User: How does a binder cover a helical surface where greasy side chains lie among charged ones, without burying a charge that has no partner? My target is the flagellar protein FlgN from a Poribacteria bacterium, and my design is a 77-residue minibinder.

Target: MITDLDQLQETLSRKLNLYQQCNALTQRVADVIEAEDGVLVMKLLKQRDSLFHKIRQVDAQIAERPGLEEKLHLVAEKVPEIDSMLNQIRDEIILILQMDDHLLGQAEIEKKKALKGLTQMRSKKQIAHIYGHLGSQSSNFVDEDQ

Starting binder: MSKEEQFERFVFFALIAQGVAFNFTDDPELTKEFNEFIEEFFEKGAEGVDEEDIERLLELIEKIRKARKKYKKKLLE

A model of the two together, with the target as the first chain:
């Protein structure tokens, strides 16, 4: 059997590699949003979701080992390679969270544009209704005067 | 801005939010609620989307941001 340490190193290395790929895709989404290519944005986000599914599978493998997650900090204190991988994974996650917050901020900008457009459409619809009523009223008024 | 252009912008916006909603939330009920909203949103199309739909999308995005903030807090602990 491979030792618990060897298995942990392999599992964390795979998790780190998957997060690094997620970050690369996230950066590409950020670049593509500037070009407003929605089809490519969709494709990249779907690829990223597939990577996150694989990460959840890795996490499930770790969770199947009772007590392993609770001992990670102790292992990291003694094994610099484990400590380094955990720190790199954490850094990758923080970068993804930061970029996602930026992407959602771009979505808020588009939200303000959309709300402004809907308000203008409601005003135009209300004005058209009023003019429609005045046109009908003018027809009735002429009948009454005559 | 035309109704079609407005819908296209919301499609783009919804896709971005969907792409981030499945990650770092640890909230399956929120994920289900968002996915159901997105399906309904696409079914309505440009002619069916109104201010209430926009406001609901904004509420769901805020819930997503809160769930992600909670996840980030746990990660830093």
């Amino acid at each position: 059997m491979i030792t618990d340490l060897d298995q942990l190193q392999e599992t964390l290395s795979r998790k780190l590699n998957l997060y690094q790929q997620c970050n690369a895709l996230t950066q590409r989404v950020a670049d593509v949003i500037e070009a407003e290519d929605g089809v490519l944005v969709m494709k990249l986000l779907k690829q990223r979701d597939s990577l996150f599914h694989k990460i959840r599978q890795v996490d499930a493998q770790i969770a199947e080992r009772p007590g392993l997650e609770e001992k990670l900090h102790l292992v990291a204190e003694k094994v610099p390679e484990i400590d380094s991988m955990l720190n790199q994974i954490r850094d990758e996650i923080i970068l993804i969270l930061q970029m996602d917050d930026h992407l959602l901020g771009q979505a808020e900008i588009e939200k303000k544009k959309a709300l402004k457009g809907l308000t203008q459409m409601r005003s135009k619809k209300q004005i058209a209704h009023i003019y429609g009523h005045l046109g009908s009223q003018s027809s009735n008024f002429v009948d009454e005067d005559q | 801005m035309s109704k079609e252009e407005q819908f296209e912008r919301f499609v783009f916006f919804a896709l971005i939010a969907q792409g981030v909603a499945f990650n770092f939330t640890d909230d399956p009920e929120l994920t289900k609620e968002f996915n159901e909203f997105i399906e309904e949103f696409f079914e309505k199309g440009a002619e069916g989307v109104d201010e209430e739909d926009i406001e609901r999308l904004l509420e769901l995005i805020e819930k997503i941001r809160k769930a992600r903030k909670k996840y980030k807090k746990k990660l830093l602990e």

Model: It has to match both shape and charge, here using its first and third helices and a loop. All the structures and outcomes I describe are computed estimates, not measurements. Each variant is compared with the reference, the best design so far, beginning with yours.

User: True or false: N23M is predicted to make this a weaker binder.

Model: False; predicted binding barely shifts. On the first helix, N23 rests against target F52, while the longer methionine also reaches target Y19, C22, R48 and I96. The binder moves, gaining and losing contacts elsewhere, which may cancel the benefit. The reference stays.

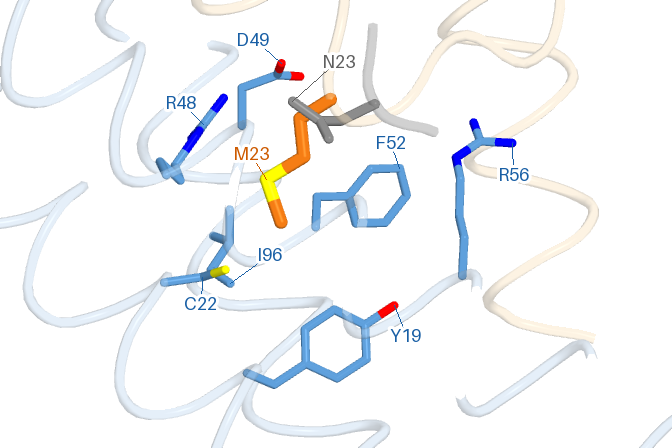
N23M is shown with the old side chain in gray, the new in orange, and target residues including Y19, R48, F52 and I96 in blue. The close-ups each come from a single predicted structure, whose polar contacts are dashed; the text goes by what most predictions agree on, which may be fewer bonds.

User: What does I16W+L76D do to predicted affinity?

Model: Nothing meaningful, so neither swap is kept. On the first helix, I16 lies against target I33, V41 and L103, whereas tryptophan meets L45. At the end of the third helix, D76 turns a glancing contact with target R90 into a salt bridge, but binder R68 loses its bridge to target D100. These trades may offset each other.

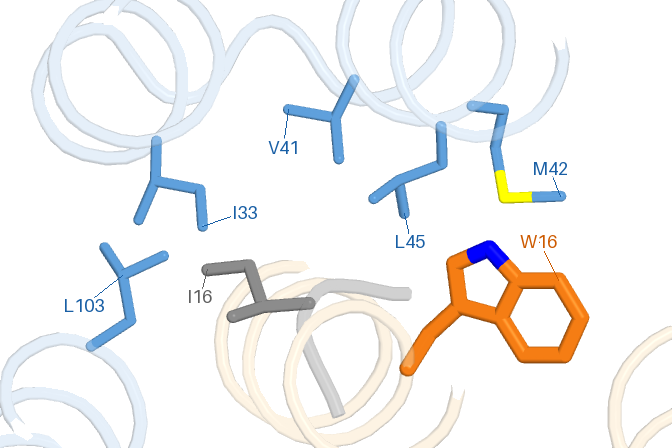
I16W is shown with target I33, V41, L45 and L103.

User: Would you expect R65K to loosen the binder's hold?

Model: No, the modelled hold is about the same, and the reference stands. The third-helix arginine leans on target L104, while lysine pairs with target E108, apparently an even exchange.

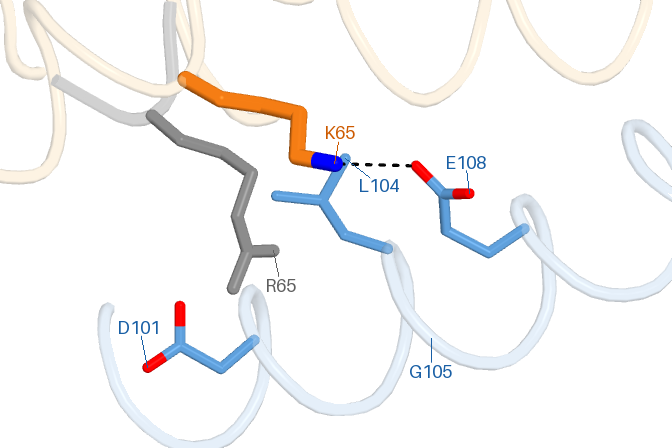
R65K is shown with target D101, L104 and E108.

User: True or false: R68H+Y71F weakens predicted binding.

Model: False, it becomes a far stronger binder in the predictions, and this variant is the new reference. Both swaps are on the third helix. R68 forms a salt bridge with target D100, whereas H68 sits against target L97 and D101. Y71 only grazes target I93, while F71, lacking the hydroxyl, settles on L97. The two rings may cover that leucine better, and the shifted pose also brings binder F13 onto target L103. Neither swap can be credited alone.

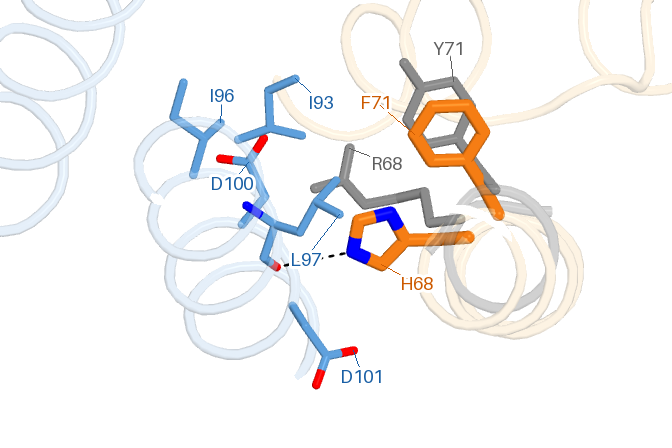
R68H+Y71F is shown with target I93, L97, D100 and D101.

User: What does F12V+G19K do to computed affinity?

Model: It lowers it sharply. On the first helix, F12 spans target I33, G38, V41 and M42, and valine keeps none of these contacts. K19 adds a salt bridge to target D49 where glycine has no partner. Losing the ring is a plausible cause, though the lysine could contribute.

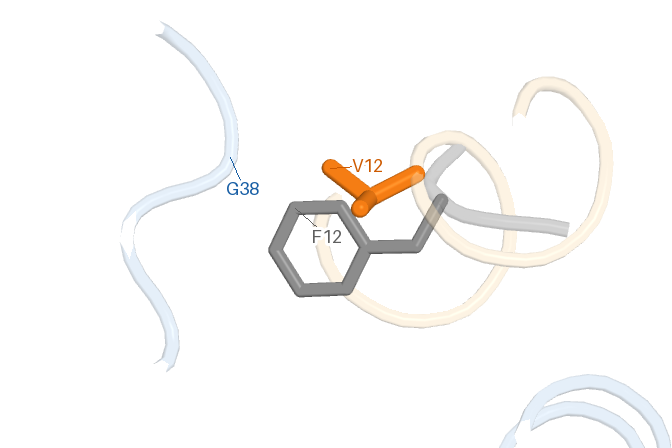
F12V is shown with target G38, the old binder overlaid on the new pose.

User: Would you expect E8D+A17L to loosen the hold?

Model: Yes, the predicted hold loosens greatly. Of these first-helix positions, E8 merely brushes target G38, and aspartate has no lasting contact. A17 fits against target L104, yet the larger leucine hardly meets it, suggesting that the extra bulk pushes the binder out of position.

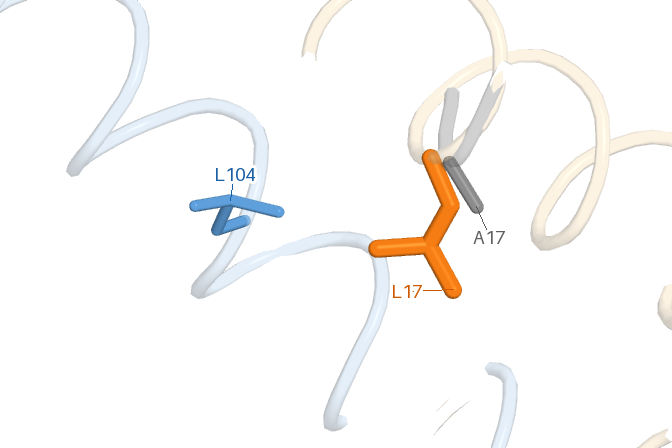
A17L is shown with target L104, the old binder overlaid on the new pose.

User: True or false: F13Y+I16Y gives a weaker binder in the predictions.

Model: True, far weaker. Midway along the first helix, F13 contacts target I33, L103, Q106, A107 and E110, and tyrosine loses them all. Y16 keeps target L45 but gives up D100, L103 and L104. Since the earlier variant with W16 holds steady, the cost of burying a hydroxyl at position 13 is a reasonable suspect, though that variant has a different background.

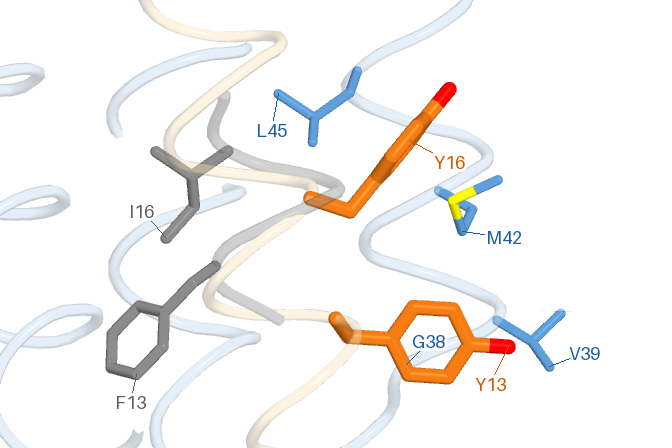
F13Y+I16Y is shown with target G38, V39, M42 and L45, the old binder overlaid on the new pose.

User: How does G19I+F71S affect predicted affinity?

Model: It falls a long way. I19 gives the first helix a new contact with target L45, but small, polar S71 on the third no longer reaches target L97. That fits a useful role for the F71 ring. However, both variants that replace G19 fare badly, so crowding there is also possible.

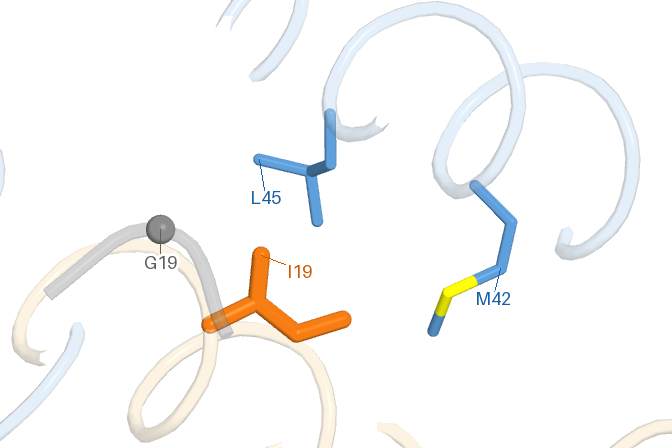
G19I is shown with target M42 and L45, the old binder overlaid on the new pose.

User: Would you expect F24V+R65S to loosen the binder's grip?

Model: Yes, the modelled grip is much looser. From the loop after the first helix, F24 nestles among target Y19, F52, I93, I96 and L97. In this reference, R65 pairs with target D101 and lies along L104. Neither shorter replacement stays in contact, so lost nonpolar burial and lost charge pairing could both matter.

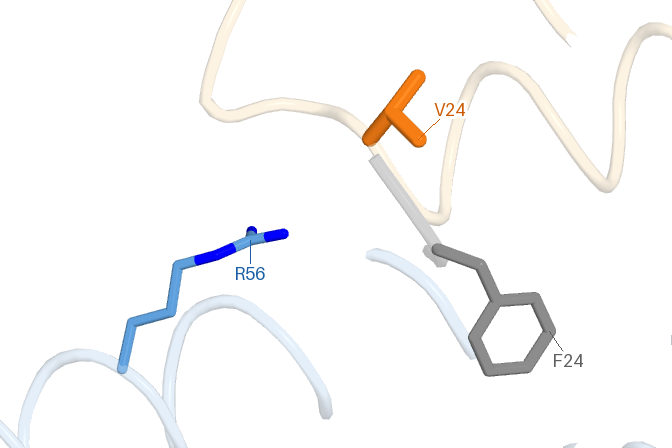
F24V is shown with target R56, the old binder overlaid on the new pose.

User: True or false: L58Y is predicted to weaken binding.

Model: True, and by a lot. On the third helix, L58 fits against target A107, E108 and K111. Tyrosine loses A107, and the binder shifts, pulling its F13 off target L103 and its L15 off target L45. The ring seems too large for this spot, with effects that spread to the first helix.

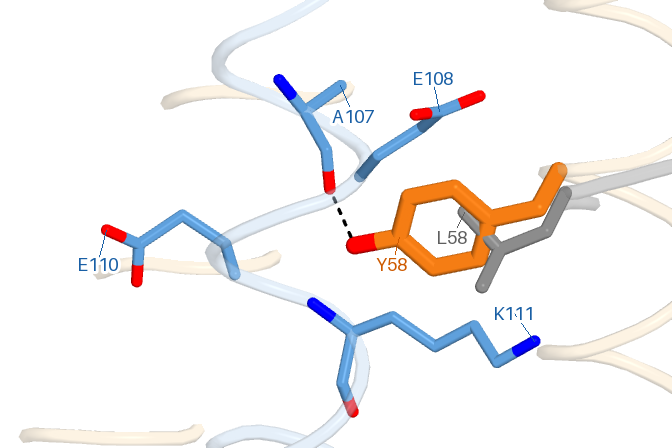
L58Y is shown with target A107, E108 and K111, the old binder overlaid on the new pose.

User: What does E5H+E8R do to modelled affinity?

Model: It drops steeply. Early in the first helix, H5 gains a hydrogen bond to target E36 where glutamate has no stable partner, and R8 loses a faint contact with target G38. Binder L15 and I16 both leave target L45 as the pose moves. The local contacts don't explain so large a loss.

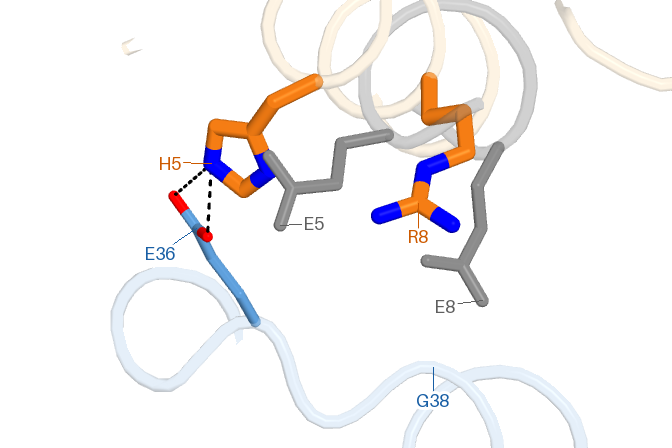
E5H+E8R is shown with target E36 and G38.

User: Would you expect F10Y to loosen the hold?

Model: No, the predicted hold is essentially unchanged, and the reference keeps F10. That first-helix ring lies against target E110 and K111, while tyrosine has no persistent contact. Those contacts therefore seem dispensable when the overall pose stays put.

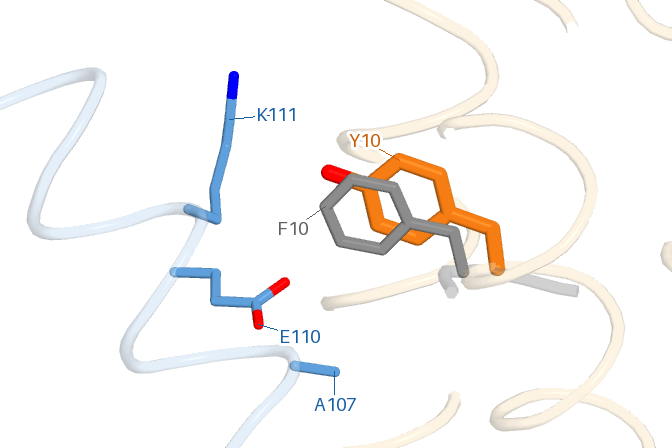
F10Y is shown with target A107, E110 and K111.

User: True or false: F24I makes computed binding weaker.

Model: True, much weaker. Like valine, isoleucine at this loop position loses the whole cluster around target Y19, F52 and L97, and the binder shifts. Here the swap stands alone, which suggests that being nonpolar is not enough: the site favors phenylalanine's reach and flat shape.

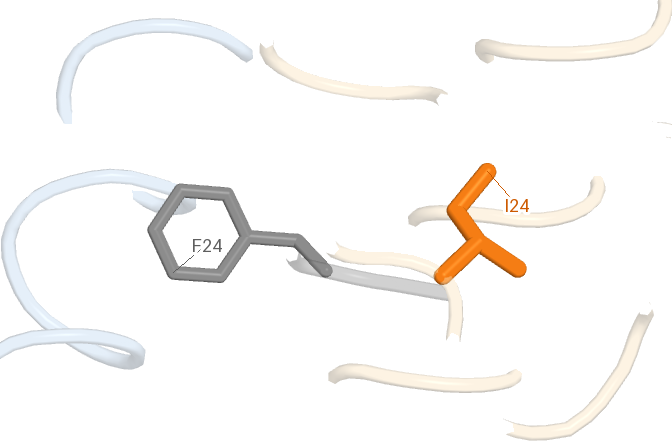
F24I is shown with the old binder overlaid on the new pose and no target residue near enough to draw.

User: What does R9N do to predicted affinity?

Model: It lowers it greatly. R9 extends from the first helix to form a salt bridge with target E110, which the short, neutral asparagine scarcely reaches. Binder A17 and L58 also lose contacts, so the bridge may help hold both helices in place.

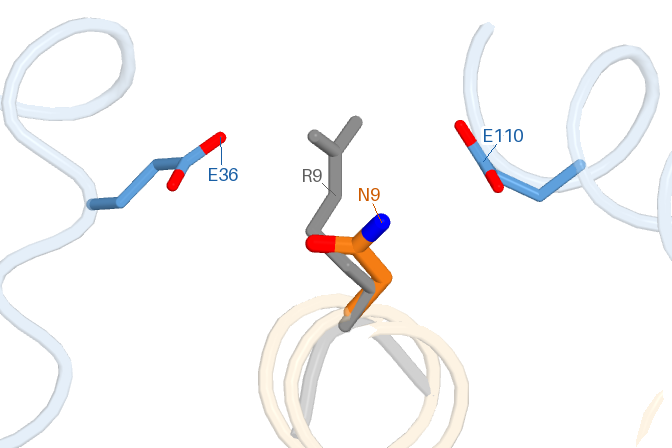
R9N is shown with target E36 and E110, the old binder overlaid on the new pose.

User: Would you expect a looser hold from N23D+I61T?

Model: Yes, far looser in the predictions. In this reference, N23 touches target F52 and hydrogen-bonds to R56. Aspartate keeps F52 but pairs with target R48 instead. On the third helix, threonine loses the contact that I61 makes with target L104. Either the redirected polar pairing or the lost packing could drive the accompanying change of pose.

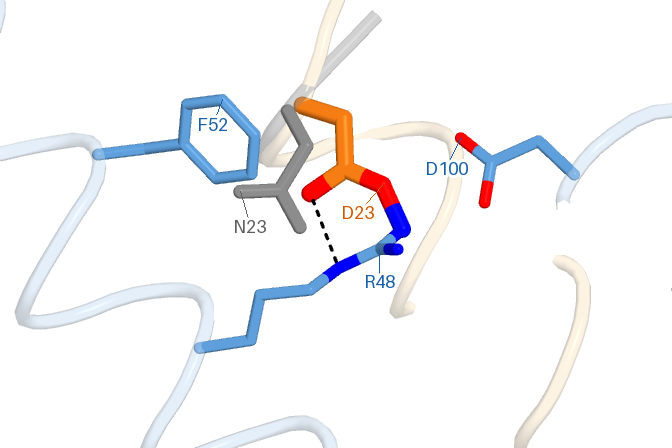
N23D is shown with target R48, F52 and D100, the old binder overlaid on the new pose.

User: True or false: L15V+E55Q weakens modelled binding.

Model: True, by a wide margin. L15 on the first helix spans target M42 and L45, while valine reaches only M42. On the third, Q55 loses the glutamate's marginal contact with target K111. Valine's shorter reach and poorer fit in helices may matter, as may the missing negative charge.

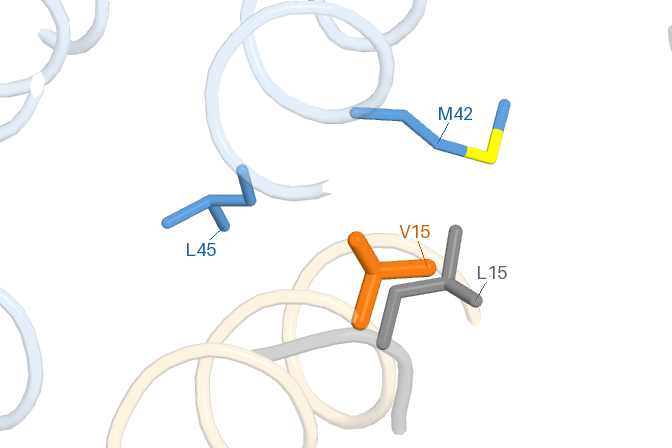
L15V is shown with target M42 and L45, the old binder overlaid on the new pose.

User: What does F22E do to computed affinity?

Model: It raises it, so F22E joins R68H+Y71F in the reference. Late in the first helix, F22 rests on target R56. Glutamate gives that up and sits near target D49, a like charge, while binder F12 gains target L45. These contacts don't readily explain the improvement.

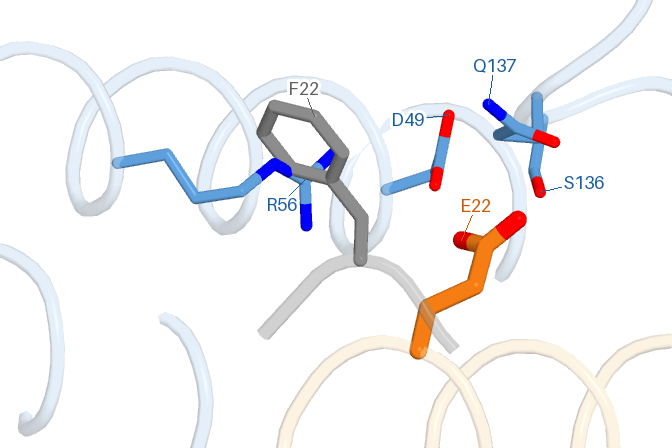
F22E is shown with target D49, R56, S136 and Q137.

User: Would you expect F10I+L58E to loosen the hold?

Model: Yes, the predicted hold loosens greatly. I10 keeps target A114 but loses E110 and K111. E58 stays against target K111, loses A107 and brings its charge close to target E108. Given that F10Y is tolerated and L58Y is not, position 58 is the likelier cause, though this pair cannot prove it.

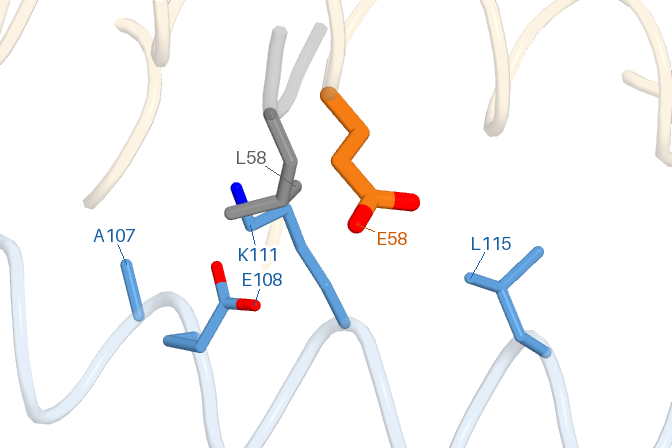
L58E is shown with target A107, E108, K111 and L115.

User: Which design comes out best overall?

Model: The one carrying F22E+R68H+Y71F, which is predicted to bind far better than the start and has a confidently modelled interface.

Its sequence: MSKEEQFERFVFFALIAQGVAENFTDDPELTKEFNEFIEEFFEKGAEGVDEEDIERLLELIEKIRKAHKKFKKKLLE

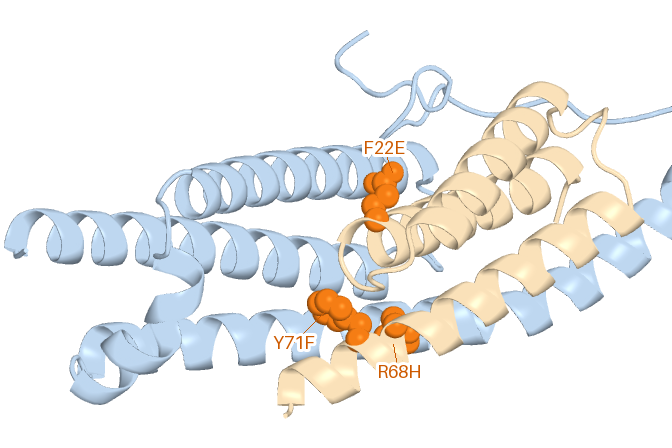
The whole final complex is shown with the target in pale blue, the binder in pale orange, and the side chains that differ from the start as orange spheres.

User: So what does this target want from a binder?

Model: The predictions favor a closely fitted nonpolar face on the first helix: F12 and L15 over target M42 and L45, and F13, I16 and a small A17 around target L103 and L104. On the third helix they favor H68 and F71 together at target L97, with I61 at target L104. That evidence comes from paired swaps, so the individual contributions are uncertain.

Single swaps make a firmer case for phenylalanine at binder position 24, reaching toward target Y19 and F52, for a long positive side chain at 9 opposite target E110, and for leucine at 58 beside target A107. They also favor glutamate over phenylalanine at 22, for unclear reasons. F10Y is tolerated, as are N23M and R65K in the starting design.

The predictions argue against replacing the ring at 24 with a short branched side chain, removing the charge and reach at 9, or putting a bulky ring, and probably an acid, at 58. More tentatively, they disfavor shrinking 12, 15 or 71, adding a hydroxyl at 13, enlarging 17 or 19, and replacing E8. They give little reason to trade well-fitted nonpolar contacts for a new salt bridge.